# Fitting a nanobody to the helices of a MarR regulator

A helical surface crowded with charges poses a chemical problem: a binder must replace the water it strips from polar groups while fitting the nonpolar atoms between them. The target here, a MarR family DNA-binding transcriptional regulator from Actinomycetes, presents such a mixture.

Target sequence: MSSRRLGYLLKHANLRLAGLTGPALEPYGIDGREFAVLTVLGGPGPLSQLAVAQRLGIDRTTMVALLDALEGKRLVARRPHPDDRRKNVVELTERGRDTLEGATRVVDEAERAFLSSLPEGDARRLRELLERVV

Starting nanobody (VHH) sequence: QVQLVESGGGVVQPGRSLRLSCAASGFTISVIWMGWYRQAPGKQRELVARIYTADDYINYADSVKGRFTISRDNSKNTMYLQMNSLKPEDTAVYYCAAFGIKDSRDGAIHWGQGTQVTVSS

Folding the sequences together gives this model.
């Protein structure tokens, strides 16, 4: 039963989910990691680059590359921290907010499709249980 | 109700030009994402151009850069695709698309019915 280890199940579930969310995000010109950054920035701020990286569990080099890509698309902007000029915060632009709003709806639909093989009660319970272990 | 109606397709010889129009109703095109997609026989639908209408941020597929121009006229609630230097490879059904519409309750892309463009000698 090695194929049933929790790590295997989580990896393959995530691969199948990404197979649905990736195409759903293509019209907005972003990928899943870029969407994750936008989602974090859509919450309470202001956030530094370090705080965003910590929330997403990614290393500094990867975070810098993602922010450079998003800034090149004008979806985010880096600005001096209001309380400390030497720090930078990351914020959504108006285009970034509109993109996040639309992209969130297509990702929500992709997640519903991902869970559609489960009864609604099981799908809700799965989400609850995952939230308890992360 | 969201509606998109394409027009301007036709049969033309290589090197000629066509201008496609996409008339929108049921929403205002001034702050949304819109695009043109195409589907050739036996192929998957592919992006041609997309525009974020608030600031005219535009992306083109590599195969059409320099030849095609997406634009819009908010007063007519209409998006356009100017297609110059047409090639047989551009033969496809062209679809207008709108997405990220605030009044839409789902995340679906809203599609028109398509207009045929045929480039042949």
């Amino acid at each position: 039963m090695s194929s049933r280890r929790l790590g295997y199940l989580l990896k393959h579930a995530n691969l199948r989910l990404a197979g649905l969310t990736g195409p759903a995000l293509e019209p907005y010109g972003i990928d899943g990691r870029e969407f994750a950054v936008l989602t974090v920035l859509g919450g309470p701020g202001p956030l530094s680059q370090l705080a965003v990286a910590q929330r997403l569990g990614i290393d500094r080099t990867t975070m810098v590359a993602l922010l450079d890509a998003l800034e090149g698309k004008r979806l985010v902007a880096r600005r001096p921290h209001p309380d400390d000029r030497r720090k930078n915060v990351v914020e959504l632009t108006e285009r970034g907010r509109d993109t996040l709003e639309g992209a969130t709806r297509v990702v929500d639909e992709a997640e519903r499709a991902f869970l559609s093989s489960l009864p609604e009660g099981d799908a809700r319970r799965l989400r609850e249980l995952l939230e308890r272990v992360v | 109700q969201v509606q998109l109606v394409e027009s301007g397709g036709g049969v033309v010889q290589p090197g000629r030009s066509l201008r496609l129009s996409c008339a929108a109703s049921g929403f205002t095109i001034s702050v949304i994402w819109m695009g043109w997609y195409r589907q050739a026989p036996g192929k998957q639908r592919e992006l041609v151009a997309r525009i974020y209408t608030a600031d005219d941020y535009i992306n083109y597929a590599d195969s059409v850069k320099g030849r095609f121009t997406i634009s819009r006229d908010n007063s007519k609630n209409t998006m356009y695709l100017q297609m110059n230097s047409l090639k047989p490879e551009d033969t496809a059904v062209y679809y207008c698309a709108a997405f990220g519409i605030k009044d839409s309750r789902d995340g679906a892309i809203h599609w028109g019915q398509g207009t045929q463009v045929t480039v042949s000698s």

All structures and outcomes described here are computed predictions, with no binding measurements behind them. Numbering is sequential along each chain rather than by an antibody scheme. Each mutant is compared with the parent sequence, meaning the best design so far.

## The aromatic contacts of CDR2 and CDR3

Swapping Y to S at position 57 together with F to V at position 99 appears to impair predicted binding severely. In the parent sequence, binder Y57 lies against target R95, and binder F99 covers target P27 and Y28. The mutant cannot be placed reliably on the target. Both swaps remove an aromatic ring, so neither can be blamed alone, and both are dropped.

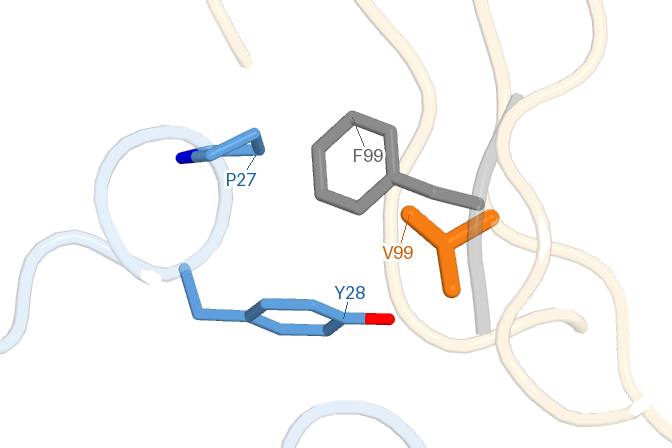
F to V at binder position 99, overlaid on the parent pose, with the old side chain gray, the new one orange and target P27 and Y28 blue. Each close-up shows one of several predicted models, with close polar atoms joined by dashes; only those that persist from model to model count as bonds in the text.

Introduce Y to D at position 57 and the result is a decline in predicted binding. Aspartate could in principle pair with target R95, but no dependable complex emerges. The broad contact between ring and arginine may matter more here than an opposite charge. Y57 stays.

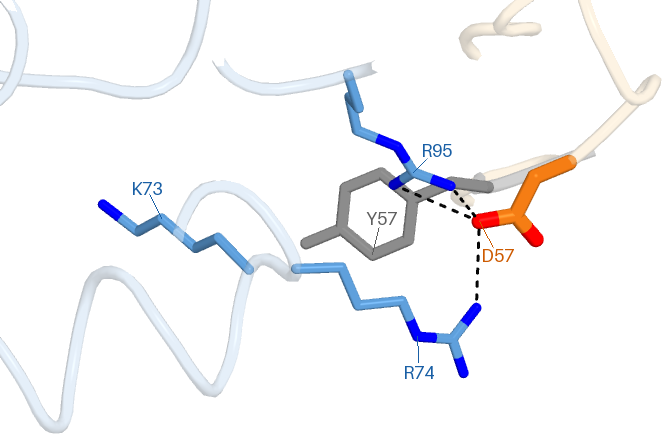
Y to D at binder position 57, with target K73, R74 and R95.

## Facing the target's acidic side chains

For V to R at position 31, predicted affinity is improved. The binder's valine, in CDR1, only grazes target D98, whereas arginine lies against target E94 and D98 and forms salt bridges with both. Its length and positive charge plausibly suit two carboxylates a helical turn apart. Elsewhere, binder K102 gains a salt bridge to target E101. This mutant becomes the parent sequence.

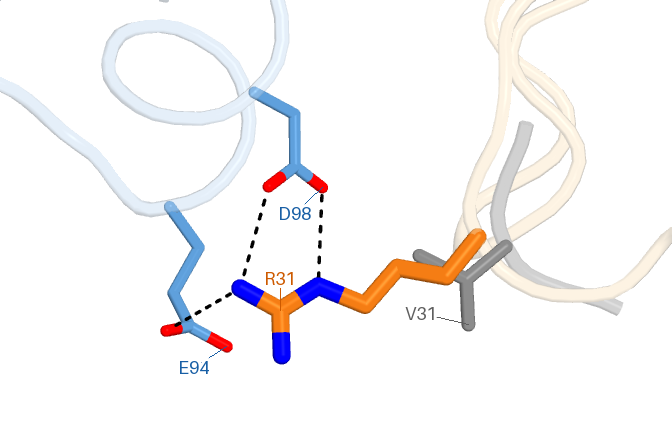
V to R at binder position 31, with target E94 and D98.

Swapping D to S at position 106 appears to have essentially no effect on predicted binding. In the current parent sequence this CDR3 aspartate has no consistent partner, while serine hydrogen-bonds to target E109. The new bond may do little more than replace one to water. The swap is not kept.

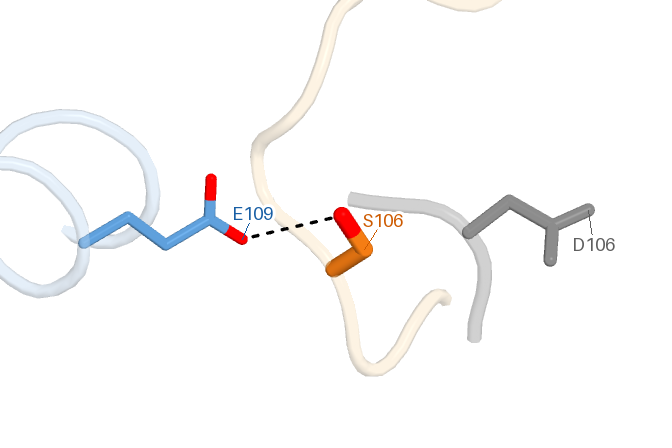
D to S at binder position 106, with target E109 and the old binder overlaid on the new pose.

## The rings beside target R95

Introduce Y to N at position 52 and predicted binding falls steeply. This CDR2 tyrosine rests against target R95 and D98 and also hydrogen-bonds to D98. With asparagine, the binder's placement becomes uncertain. An amide can form hydrogen bonds, but it probably lacks the reach and surface to stand in for the ring. Y52 is retained.

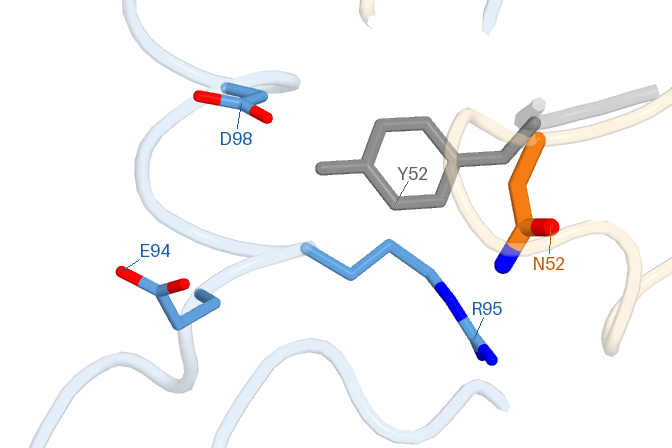
Y to N at binder position 52, overlaid on the parent pose, with target E94, R95 and D98.

For Y to L at position 52, predicted affinity is badly compromised. Leucine offers nonpolar bulk, but neither a flat face for target R95 nor a hydroxyl for target D98, and no convincing complex is found. Hydrophobicity alone seems insufficient, and the parent sequence stands.

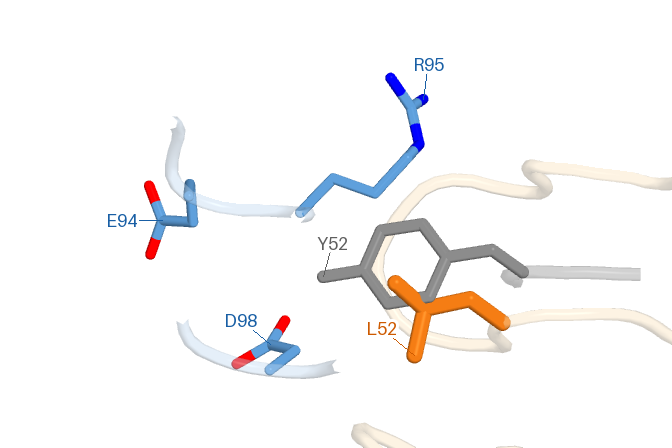
Y to L at binder position 52, with target E94, R95 and D98.

Swapping W to G at position 33 appears to weaken modelled binding greatly. The CDR1 tryptophan spans target Y28 and R95 and hydrogen-bonds to target T99, linking two separate stretches of the target chain. Glycine has no side chain to do this, which may explain why the mutant has no well-defined binding mode. W33 stays.

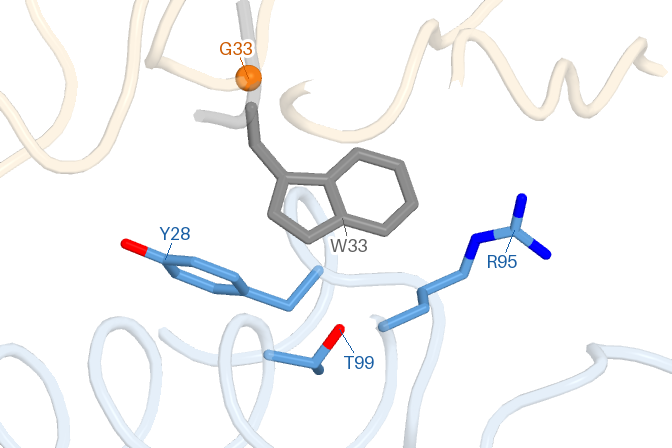
W to G at binder position 33, with target Y28, R95 and T99.

## CDR3 along the helix

Introduce A to F at position 108 and predicted binding declines. The binder's alanine nestles against target R105 and V106, while its backbone hydrogen-bonds to target E109. Phenylalanine loses these interactions and simply leans on E109. The ring is probably too bulky to let the loop sit as before, and the swap is discarded.

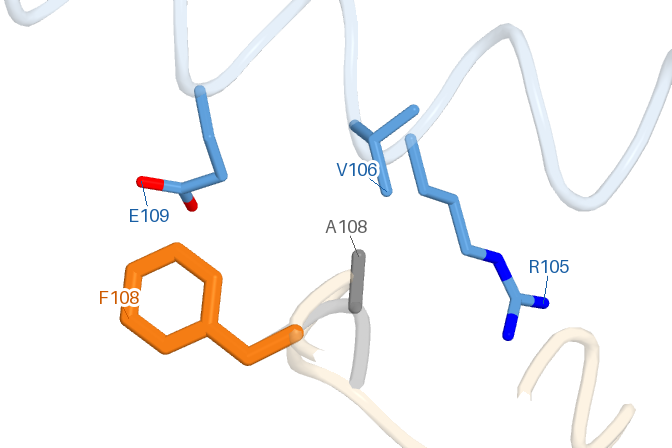
A to F at binder position 108, with target R105, V106 and E109.

## CDR2 and CDR1, from target E26 to R95

For R to W at position 50, predicted affinity is severely compromised. Binder R50 forms a salt bridge with target E26, hydrogen-bonds to the backbone of target E26 and P27, and rests on that proline. Tryptophan is large but neutral, with only one side-chain donor, so it is unlikely to rebuild this network. The mutant has no reliable placement and is dropped.

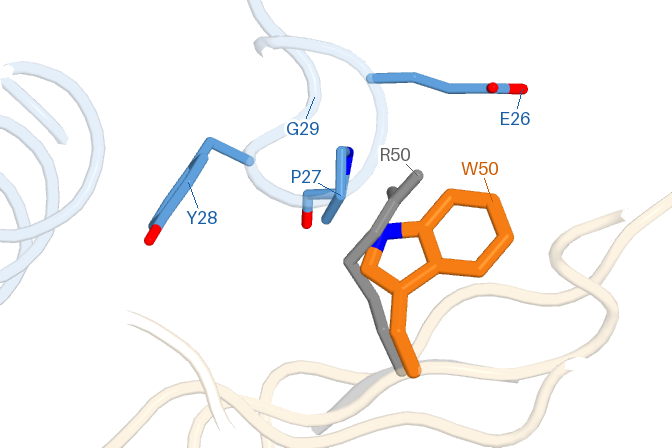
R to W at binder position 50, with target E26, P27, Y28 and G29.

Swapping R to Y at position 50 also appears to impair predicted binding severely. The arginine's contacts with target E26 and P27 again give way to an uncertain complex. Both aromatic replacements suggest that charge and multiple hydrogen-bond donors matter more here than bulk. R50 remains.

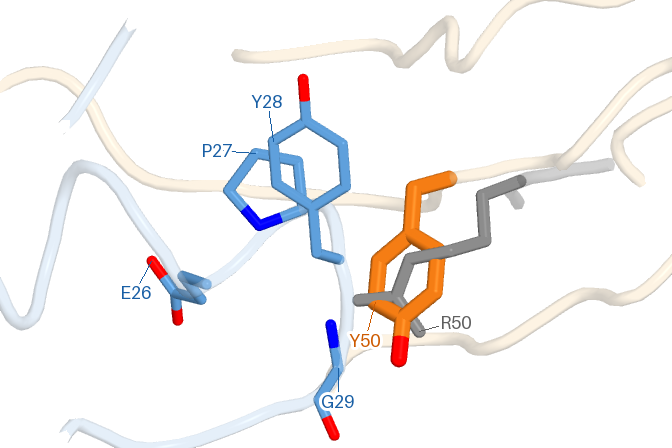
R to Y at binder position 50, with target E26, P27, Y28 and G29.

Introduce Y to V at position 52 and the outcome is a sharp loss of predicted binding. Short, branched valine is poorly shaped to reproduce the contacts with target R95 and D98, and the binder's position is unresolved. Taken with asparagine and leucine, it suggests that this site favors a ring and a polar tip together. Tyrosine is kept.

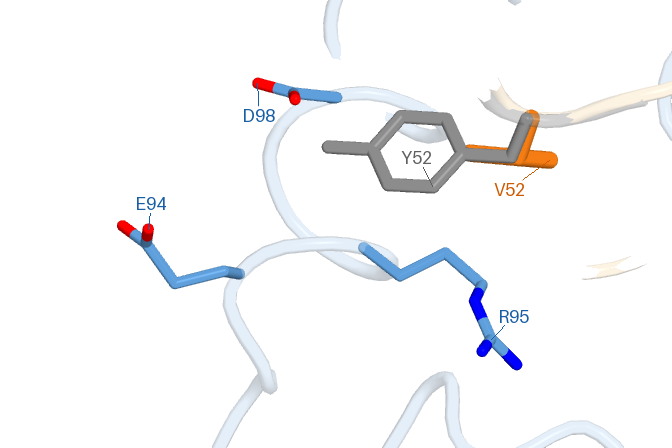
Y to V at binder position 52, overlaid on the parent pose, with target E94, R95 and D98.

For D to E at position 55, predicted affinity is heavily compromised. Either acid forms a salt bridge from CDR2 to target R95, so the contacts do not explain the loss. Glutamate's extra methylene might add flexibility or disturb the loop, but this is conjecture. D55 stays.

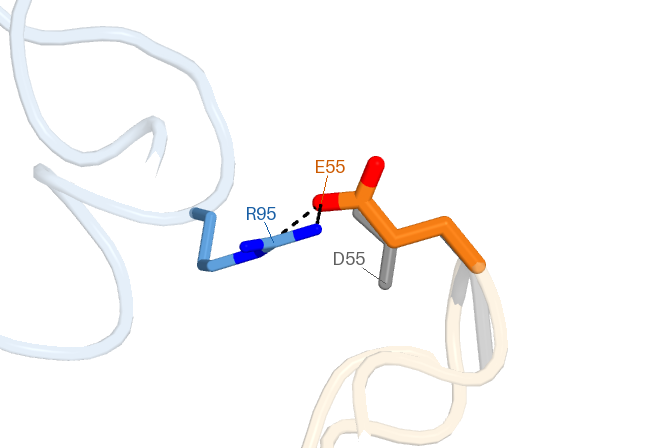
D to E at binder position 55, with target R95.

Swapping W to E at position 33 appears to reduce computed binding drastically. Although glutamate might attract target R95, no trustworthy arrangement results. As with glycine, the likely cost is the missing indole, which covers target Y28 and R95 and donates a hydrogen bond to target T99. The parent sequence is unchanged.

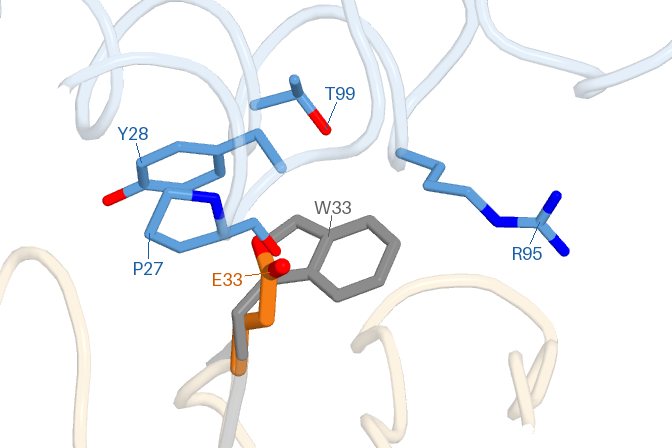
W to E at binder position 33, overlaid on the parent pose, with target P27, Y28, R95 and T99.

## The tip of CDR2

Introduce A to G at position 54 and predicted binding improves. Neither residue touches the target consistently, so direct contacts offer no explanation. Glycine permits backbone angles that alanine disfavors, which might help the loop present binder Y52, D55 and Y57. The parent sequence now carries G54 alongside R31.

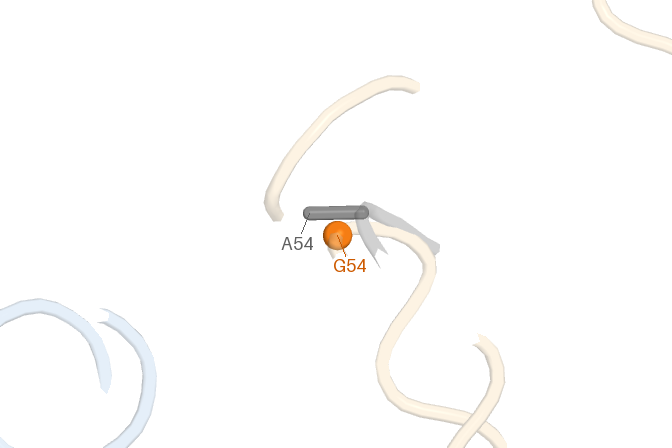
A to G at binder position 54, with no target residue near enough to be drawn.

For D to K at position 55 combined with Y to N at position 57, predicted affinity is severely compromised. Both original residues engage target R95, one through a salt bridge and the other through packing, and the mutant cannot be positioned with confidence. Lysine would bring a like charge toward the arginine, while asparagine removes the ring. Their effects cannot be separated, and neither is kept.

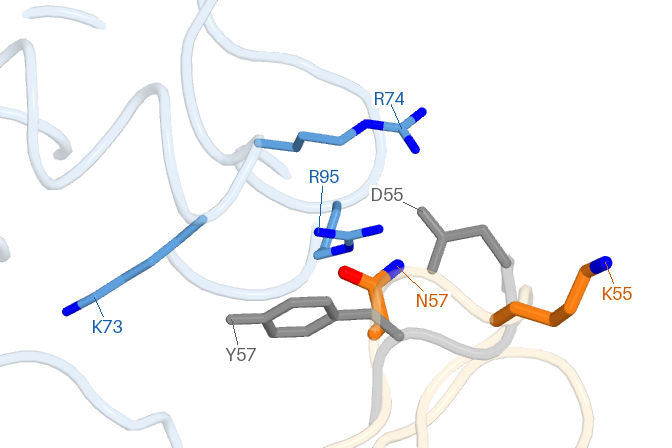
D to K at binder position 55 and Y to N at position 57, overlaid on the parent pose, with target K73, R74 and R95.

## CDR3, from target Y28 to E109

Swapping F to P at position 99 together with D to S at position 106 appears to improve predicted binding greatly. Binder P99 keeps the phenylalanine's contact with target P27 and Y28 and adds a hydrogen bond from its backbone to Y28. Proline's restricted geometry may also help shape CDR3. In this parent sequence, binder D106 sits near the like charge of target E109. Serine removes that likely repulsion and only brushes target E109 and R112.

The surrounding interface shifts too. Binder Y37 gains a hydrogen bond to target E26, and the backbone of binder G100 gains one to target R105. Binder R50 moves its packing from target P27 to G29, while binder K102 loses salt bridges to target D98 and E101.

The serine swap alone makes little difference in an earlier parent sequence, which hints at a role for proline. Proline is never tested alone, however, so the gain belongs to the pair. Both swaps are kept.

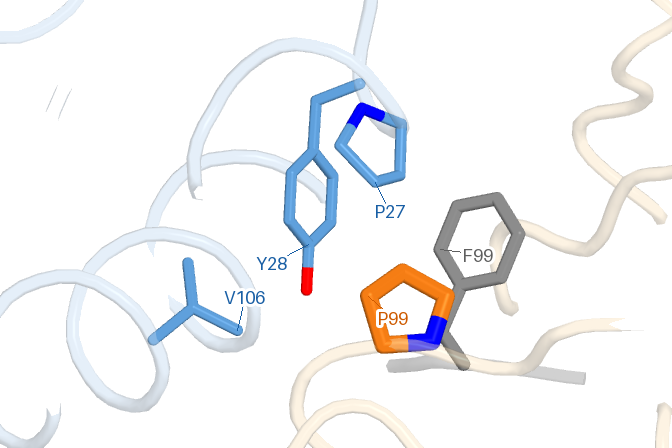
F to P at binder position 99, with target P27, Y28 and V106.

## The whole interface

The best design carries R31, G54, P99 and S106, and is predicted to bind far better than the starting nanobody, with a confidently modelled interface.

Final sequence: QVQLVESGGGVVQPGRSLRLSCAASGFTISRIWMGWYRQAPGKQRELVARIYTGDDYINYADSVKGRFTISRDNSKNTMYLQMNSLKPEDTAVYYCAAPGIKDSRSGAIHWGQGTQVTVSS

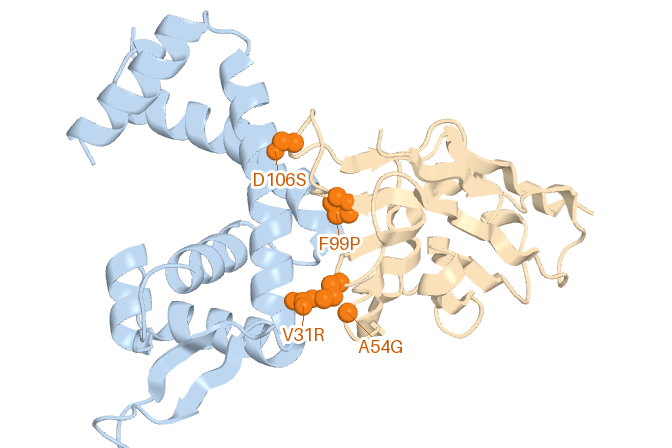
The final complex, with the target pale blue, the binder pale orange and the side chains that differ from the start as orange spheres.

The predictions favor a binder with aromatic rings at W33, Y52 and Y57. The tryptophan meets target Y28 and T99, both tyrosines lie against target R95, and Y52 also hydrogen-bonds to target D98. Around these rings they favor matched charges: arginine at binder position 31 for target E94 and D98, arginine at 50 for target E26 and the adjoining backbone, and the short acid aspartate at 55 for target R95.

Elsewhere in the binder's loops, the predictions favor compact residues: glycine at 54, alanine at 108, and proline at 99 paired with serine at 106. They argue against removing the rings at 33, 52 or 57, trading R50 for an aromatic residue, lengthening D55, or crowding position 108 with a ring.